# Mutations at the interface of a minibinder and a DinB family protein

The binder covered a mostly helical surface of a DinB family protein from Actinocatenispora, where tryptophans, histidines and aliphatic side chains lay among charged groups. All structures and outcomes described here were computed, and none was measured in a laboratory.

Target sequence (possibly one domain of the protein): MTNDKIASEQQLLVRFLAGQREAYRQAVSGLDEEQARSVPSASALSLSVLIKHCIDGERTMINRIAGAEEAADPVAKWQAGWQLTDADTVPALLAKWEEVGRRTEQVLLAEPDLDRVVDIPANVRQWLPNDTAYTVRWLVLHSIEELSRHAGHADVIRESIDGAVGHGVKQQPGAAWG

Starting minibinder, 69 residues: SSFFEEALSLDSPDLRREMREMVRFFFGDGMGFQSVVDAQLDKVDDDDDDDELPELFRELADLFAFMAS

Modelled complex:
Amino acid sequence: MTNDKIASEQQLLVRFLAGQREAYRQAVSGLDEEQARSVPSASALSLSVLIKHCIDGERTMINRIAGAEEAADPVAKWQAGWQLTDADTVPALLAKWEEVGRRTEQVLLAEPDLDRVVDIPANVRQWLPNDTAYTVRWLVLHSIEELSRHAGHADVIRESIDGAVGHGVKQQPGAAWG
Amino acid sequence: SSFFEEALSLDSPDLRREMREMVRFFFGDGMGFQSVVDAQLDKVDDDDDDDELPELFRELADLFAFMAS
Repeated sequence: MTNDKIASEQQLLVRFLAGQREAYRQAVSGLDEEQARSVPSASALSLSVLIKHCIDGERTMINRIAGAEEAADPVAKWQAGWQLTDADTVPALLAKWEEVGRRTEQVLLAEPDLDRVVDIPANVRQWLPNDTAYTVRWLVLHSIEELSRHAGHADVIRESIDGAVGHGVKQQPGAAWG
Repeated sequence: SSFFEEALSLDSPDLRREMREMVRFFFGDGMGFQSVVDAQLDKVDDDDDDDELPELFRELADLFAFMAS
């Protein structure tokens, strides 16, 4: 029996991706640009650059799924995605992610076959484990996994900036804020 | 410069370690990517040619760019 009250797999994947985007919105909530760009740990990561990277990752995933045009120099584009420009403000980044997210949802909800194998060039394929097919489902699950890992990084970065844990609860004791 | 900026550079003195750390950062330890990286690194010997390891890293960068990790 098909149960229409249970979300389809496409709907679940979309919901998990949206939940990941919300985690970053919350992690950067209430910070000014200097704080969002700050690098409070040895890792050289800021919240702003991590968000920019995650936006580019989601856009690239969905371009692969949709068969959209690739950049002429994908490595250079990926490297540039780790650099902040003056235009990469928190509001601009979050607005860009909303737009990427809407396209992701449109593409995934319209995808009829999550088992469809994605075309992977040989120079990339040599780096992939040989124990599974690389399907639409695989790419989306990998994106969710990576977003979850980086959301953990984002939470630690936020705590290092101002002591906020989770969605704005300040740590006590010893983490008292003025 | 940052670890990510230096790992993207081909002149790092510890490029094998940096390649493994980048793969772990983006793909984790549990999905077999470390074993693939180890197998690829085992094909390259530092004692014969200084260019082989940087070239292997350029090839790995194709993975990062494709997956946008």

A script chose the mutations and applied them to the running best, initially the starting design. Mutated residues always belong to the binder, and their contact partners to the target.

## Arg24Trp/Phe26Thr/Leu56Tyr/Ser69Asn

Phe26, in the binder's second helix, lay against target His53, Trp78 and Trp82, and Leu56 against Trp127. Arg24 and the terminal Ser69 made only marginal contacts. Predicted affinity declined steeply from the running best. No reliable pose emerged, so the loss of the Phe26 ring was only one possible cause.

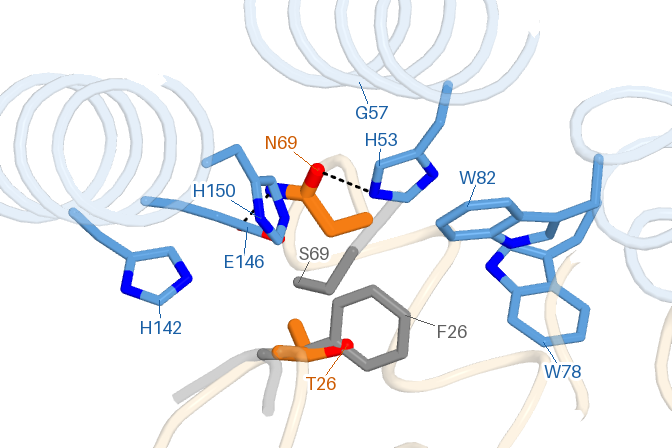
Ser69Asn and Phe26Thr near target His53, Trp78 and Trp82, with old side chains gray, new ones orange and target residues blue. Here and below, any dashes link polar atoms that lie close in one sampled model; the description keeps to bonds found in a majority of the models.

## Gln40Lys/Ala61Val/Phe64Leu/Phe66Gln

Gln40, in the third helix, touched target Trp127. In the fourth helix, Ala61 met Val75, Phe64 met Trp78, and Phe66 reached Arg64, Ile120, Pro121 and Val124. The variant was predicted to outperform the running best and replaced it. Lys40 added Gln126, Val61 added Trp78, Leu64 kept Trp78, and Gln66 hydrogen-bonded to target Arg64. A polar partner may have suited that arginine, although no mutation was tested alone.

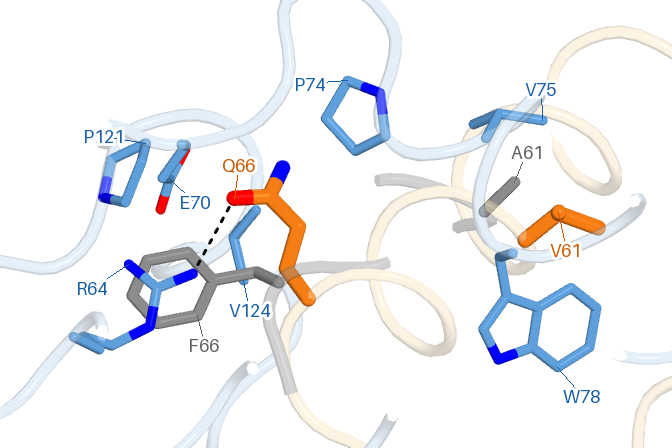
Phe66Gln and Ala61Val with target Arg64, Val75, Trp78 and Val124.

## Phe25Ala/Phe26His/Glu59Trp/Ser69Asn

Phe25 rested on target Leu45, His150 and His153, beside Phe26. Glu59 hydrogen-bonded to Trp127, and Ser69 to Ser143 and Glu146. In brief, the prediction was much worse. The complex could not be modelled with confidence, plausibly because adjacent phenylalanines were lost together.

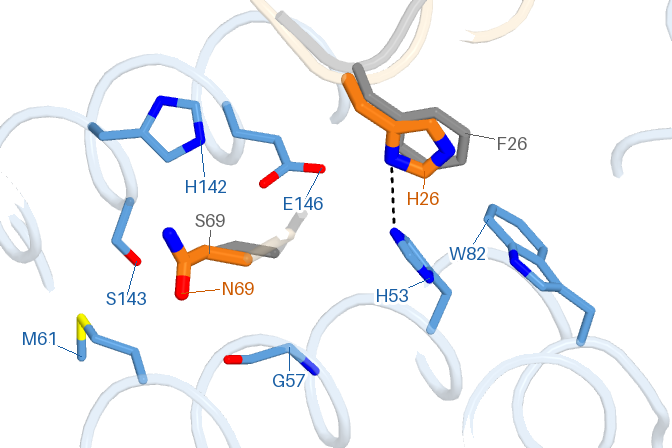
Ser69Asn and Phe26His with target His53, Trp82, Ser143 and Glu146.

## Phe4Tyr/Phe26Asn/Met31Phe/Leu63Tyr

Phe4, in the first helix, touched target Gln79, and Phe26 occupied its aromatic pocket. The loop residue Met31 grazed Pro129, while Leu63 met Trp127. Modelled affinity fell below that of the running best. Tyr4 and Phe31 changed little and Tyr63 added Val124 and Leu128, but Asn26 lost Trp78 and Trp82. The vacated pocket was the likeliest cost.

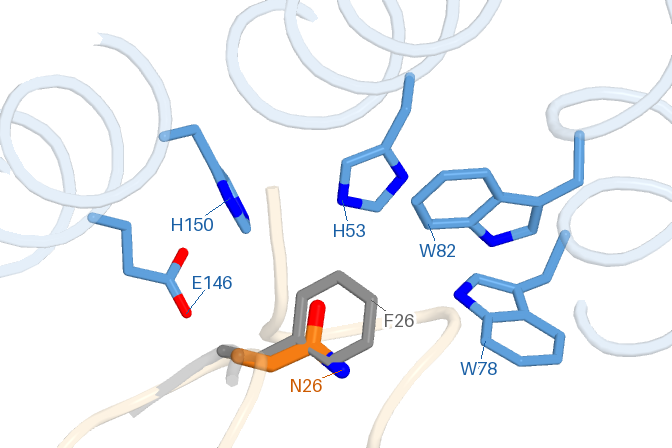
Phe26Asn with target His53, Trp78 and Trp82.

## Phe4Tyr

This variant changed only Phe4, the neighbor of target Gln79. It was predicted to perform like the running best and was not retained. Tyr4 kept the same contact, suggesting that the hydroxyl added little.

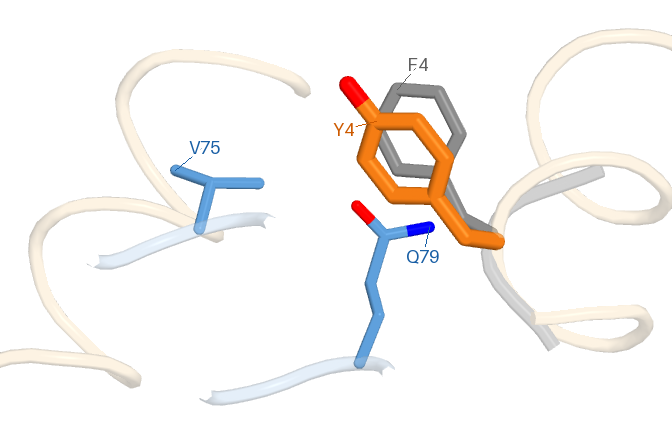
Phe4Tyr with target Val75 and Gln79.

## Leu63Phe

Leu63 leaned on target Trp127 from the fourth helix. The computed verdict was, in a word, better, and the variant became the running best. Phe63 spanned Val124, Trp127 and Leu128. Fuller coverage of this hydrophobic patch apparently outweighed the loss of the Glu59 hydrogen bond to Trp127.

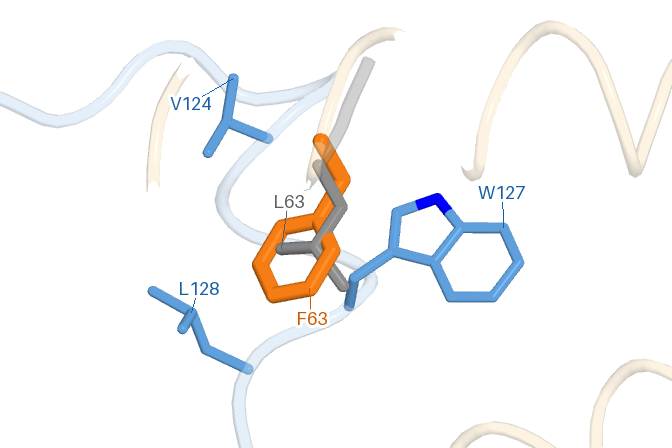
Leu63Phe with target Val124, Trp127 and Leu128.

## Phe4Ala/Phe33Leu/Leu64Ala/Met67Phe

Phe4 touched target Val75 and Gln79, and Phe33, in the third helix, covered Leu128, Pro129, Trp138 and His142. Leu64 met Trp78, and Met67 met Val124 and Leu128. Predicted affinity declined. Phe67 added Trp138, Leu139 and His142, and Ala64 still reached Trp78, but Leu33 kept only Pro129 and Ala4 nearly lost contact. The smaller side chains probably surrendered too much surface.

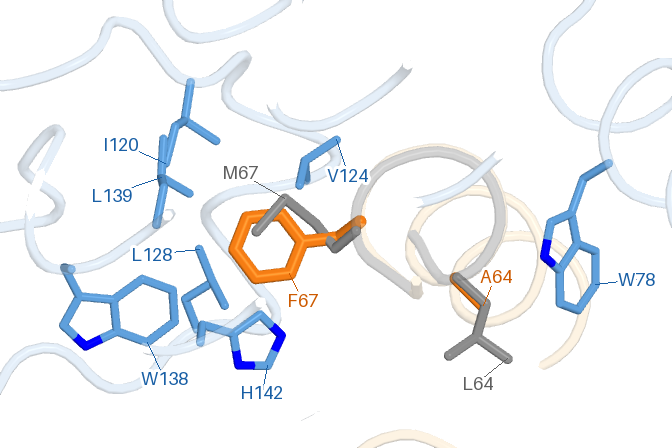
Met67Phe and Leu64Ala with target Trp78, Leu128, Trp138 and His142.

## Val36Phe/Lys40His/Val61Glu/Ala65Tyr

Val36 and Lys40 both touched target Trp127, with Lys40 also hydrogen-bonded to Gln126. Val61 and Ala65 sat against the Pro74, Val75 and Trp78 patch. The variant was predicted to underperform the running best by a wide margin. Its placement was uncertain, though added bulk and a charge on nonpolar surface were plausible liabilities.

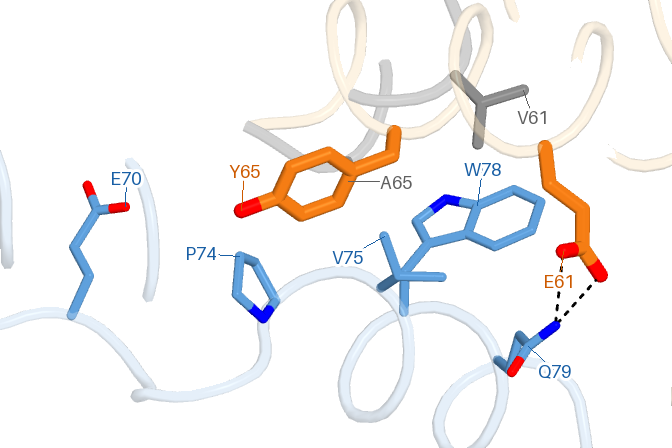
Ala65Tyr and Val61Glu with target Pro74, Val75 and Trp78.

## Phe26Asn/Val36Ile/Leu60Ile/Ala65Asp

Phe26 contacted target Trp78, Trp82 and His150, Val36 and Leu60 met Trp127, and Ala65 met Pro74 and Trp78. The modelled result was far worse. Both isoleucines kept Trp127, Asp65 formed a salt bridge with Lys77, and Asn26 hydrogen-bonded to His53. These polar gains apparently could not replace the aromatic packing of Phe26.

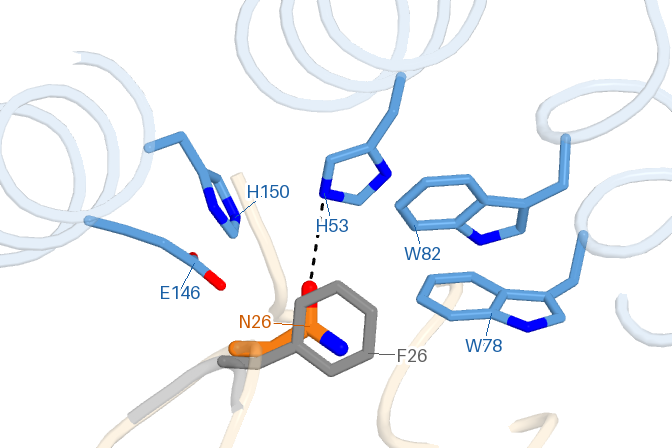
Phe26Asn with target His53, Trp78, Trp82 and His150.

## Met67Phe

Met67 lay against target Val124 and Leu128. Predicted affinity showed no real departure from the running best, which stayed in place. Phe67 extended to Trp138, Leu139 and His142, while binder Phe33 lost Trp138. The rings may simply have traded surface.

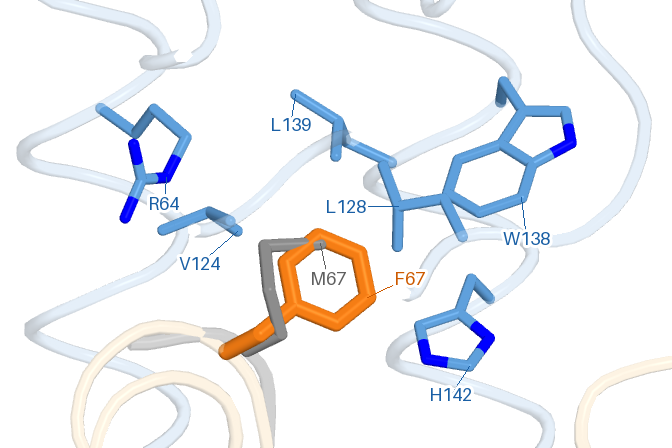
Met67Phe with target Val124, Leu128, Trp138, Leu139 and His142.

## Phe3Leu/Phe33Ser/Leu60Thr/Met67Tyr

Phe3 only brushed target Gln79, whereas Phe33, Leu60 and Met67 lined the hydrophobic surface around Trp127 and Leu128. In the prediction, the variant badly underperformed the running best. No dependable pose was found. Placing hydroxyl groups along a nonpolar face could have been responsible.

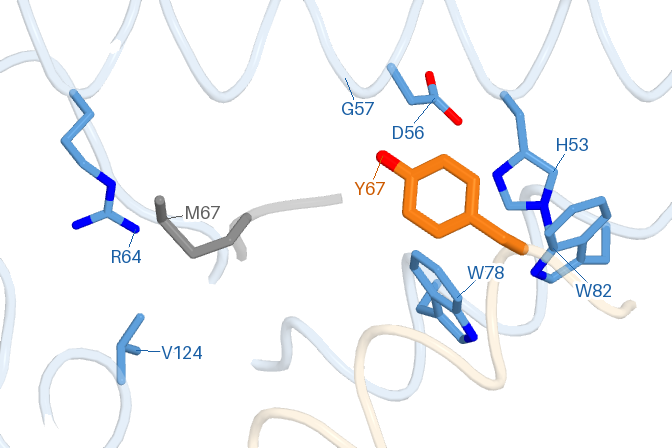
Met67Tyr, laid onto the earlier design's pose, with target Arg64, Trp78 and Val124.

## Ser2Thr/Met31Gly/Met67Phe/Ser69Met

Ser2 had no stable partner, Met31 grazed target Pro129 and Glu145, and Met67 met Val124 and Leu128. Ser69 touched Gly57 and made a backbone hydrogen bond to Glu146. The prediction was better, and all of these mutations were carried forward.

Thr2 and Gly31 scarcely reached the target, and Phe67 again added Trp138, Leu139 and His142. Met69 nestled among target Gly57, Glu58, Met61, Ser143, Glu146 and Leu147, with backbone hydrogen bonds to His53, Glu146 and His150. The backbones of Arg24 and Phe25 also engaged Arg149. Because Met67Phe alone had been neutral, the long, flexible Met69 was the likeliest contributor, although it was not isolated.

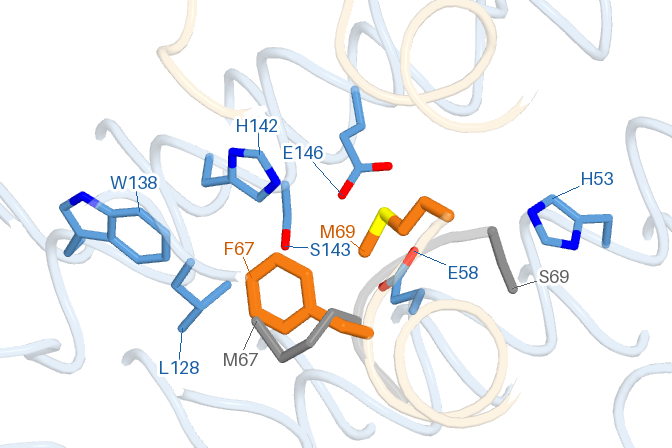
Ser69Met and Met67Phe with target His53, Glu58, Trp138, His142 and Glu146.

## Arg24Gln/Phe25Lys/Lys40Gln/Phe67Leu

Arg24 and Phe25 made backbone hydrogen bonds to target Arg149, and the Phe25 ring covered Leu45, His150 and His153. Lys40 bonded to Gln126, and Phe67 spanned Val124 to His142. Computed affinity dropped sharply, and no trustworthy pose remained. A lysine near Arg149, in place of a ring, was one possible cause.

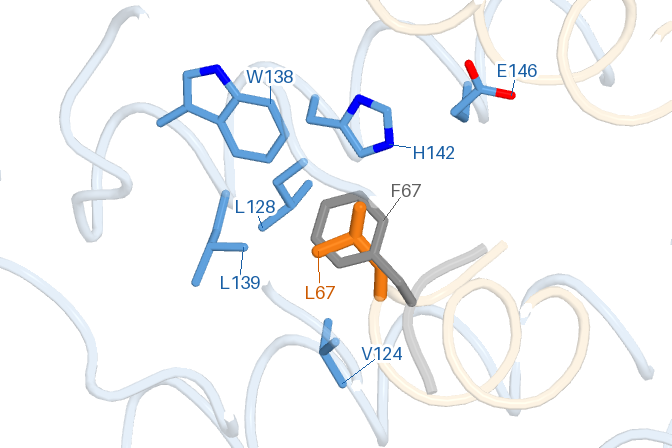
Phe67Leu with target Val124, Leu128, Trp138 and His142.

## Phe63Val

Phe63 bridged target Val124, Trp127 and Leu128. The variant was predicted to fall far short of the running best. Val63 kept Val124 and Trp127 but lost Leu128. Together with the gain from Leu63Phe, this suggested that the site rewarded a side chain large enough to cover the whole patch.

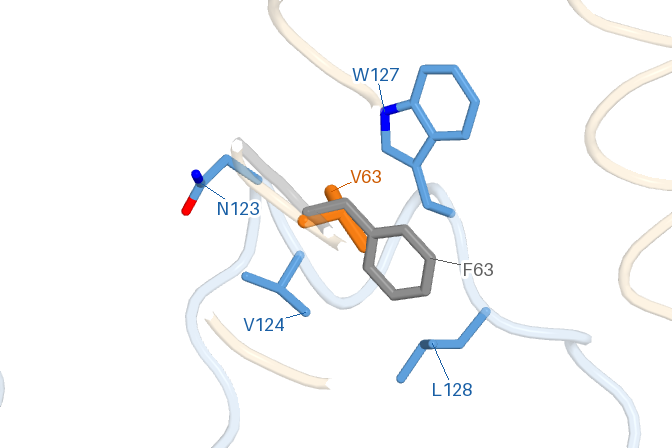
Phe63Val with target Val124, Trp127 and Leu128.

## Phe27Ile/Phe33Trp/Leu60Phe/Leu64Ala

Phe27 lay against target His142 and Glu146, Phe33 against Leu128, Pro129 and His142, Leu60 against Trp127, and Leu64 against Trp78. In short, the predicted outcome was far worse. Trp33 added Trp138, and Phe60 and Ala64 kept their partners, but Ile27 made only glancing contact. Phe26 also lost Trp78, and Met69 lost His53 and Gly57, suggesting disruption beyond the mutated sites.

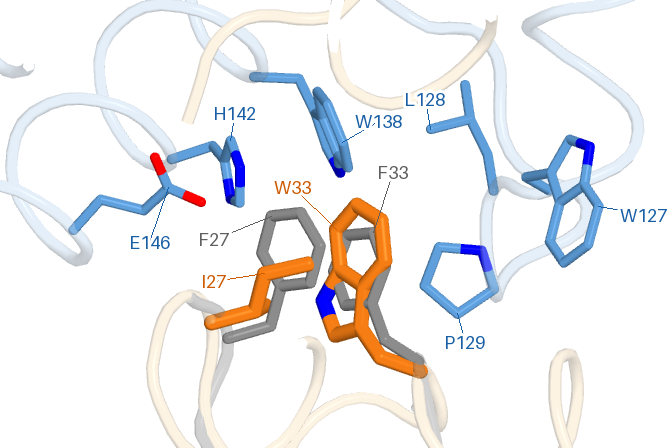
Phe33Trp and Phe27Ile with target Pro129, Trp138, His142 and Glu146.

## Lys40Phe/Glu59Arg/Phe63Trp/Phe67Tyr

Lys40 engaged target Gln126 and Trp127, which Glu59 only skimmed. Phe63 and Phe67 shared Val124 and Leu128. Predicted affinity declined severely, and the binder could not be placed reliably. The larger, more polar aromatics may have fitted poorly, but no contacts were available to confirm this.

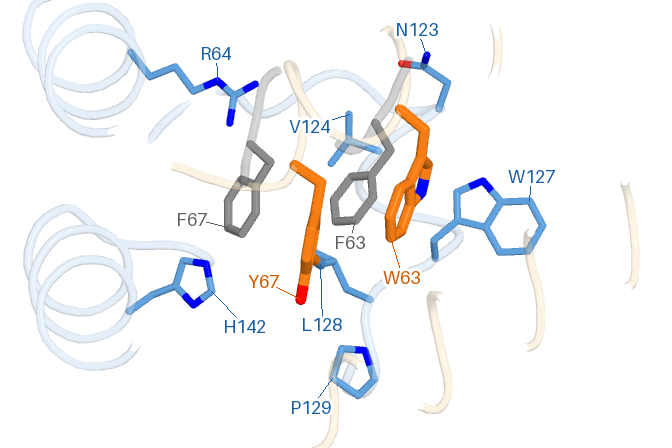
Phe67Tyr and Phe63Trp with target Val124, Trp127, Leu128 and His142.

## Phe26His/Phe33Leu/Leu64Val/Phe67Leu

Phe26 and Leu64 both touched target Trp78, while Phe33 and Phe67 shared Leu128 and His142. The modelled binder greatly underperformed the running best. His26 hydrogen-bonded to Glu146 and kept His53 but left both tryptophans. Leu33 lost His142, and Leu67 kept only Trp138 and His142, although Val64 still met Trp78. The combined loss of hydrophobic contact probably explained the decline.

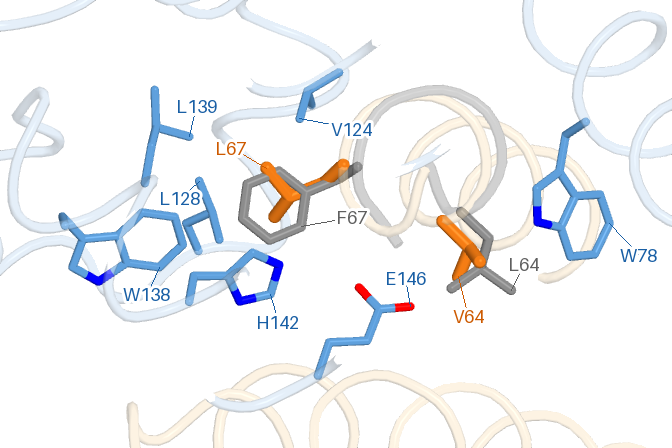
Phe67Leu and Leu64Val with target Trp78, Leu128, Trp138 and His142.

## Phe3Tyr/Phe25Met/Phe27Tyr/Met69Ser

Phe3 had no steady partner, Phe25 covered target Leu45, His150 and His153, Phe27 met His142 and Glu146, and Met69 filled the site beside Gly57. The prediction was, in a word, worse. Tyr3 stayed clear of the target and Tyr27 kept its contacts. Met25 only grazed its partners and Ser69 retained just a backbone hydrogen bond to His150, so these mutations were the probable causes.

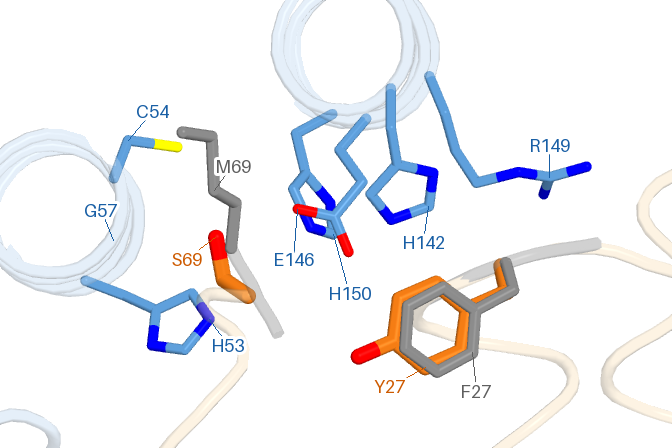
Met69Ser and Phe27Tyr with target His53, Gly57, His142, Glu146 and His150.

## The resulting design

The overall best was the Ser2Thr/Met31Gly/Met67Phe/Ser69Met variant, which also carried Gln40Lys/Ala61Val/Phe64Leu/Phe66Gln and Leu63Phe. It was predicted to bind far better than the starting design, with a confidently modelled interface.

Final sequence: STFFEEALSLDSPDLRREMREMVRFFFGDGGGFQSVVDAKLDKVDDDDDDDELPELFRELVDFLAQFAM

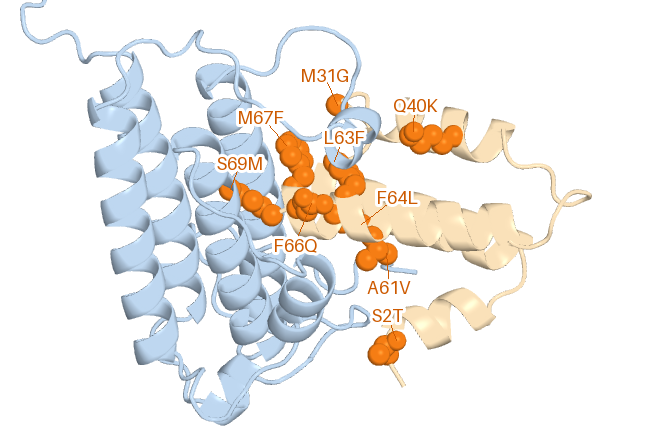
The final complex, with the target pale blue, the binder pale orange and side chains that differ from the start as orange spheres.

## What the predictions favored

The predictions favored broad hydrophobic coverage of this target. The clearest evidence came from binder position 63, where phenylalanine across target Val124, Trp127 and Leu128 surpassed both leucine and valine. Combined mutations also supported keeping Phe25 against Leu45, His150 and His153, Phe26 against Trp78 and Trp82, and Phe33 against Leu128 and Pro129. An aromatic ring at position 27 maintained contact with His142, and position 67 accepted methionine or phenylalanine.

Around these anchors, the favored design placed aliphatic residues at positions 36, 37, 56 and 60 against target Trp127, and at 61, 64 and 65 against Trp78. Lys40 and Gln66 supplied hydrogen bonds to target Gln126 and Arg64, and the terminal Met69 filled the site between Gly57 and Leu147. None of these was tested singly.

The predictions argued against shrinking the aromatic anchors or making them polar, even where the variant gained a hydrogen bond or salt bridge. They also gave no support to simply adding bulk, as with tryptophan at position 33 or 63, although those mutations were seen only in combination with others.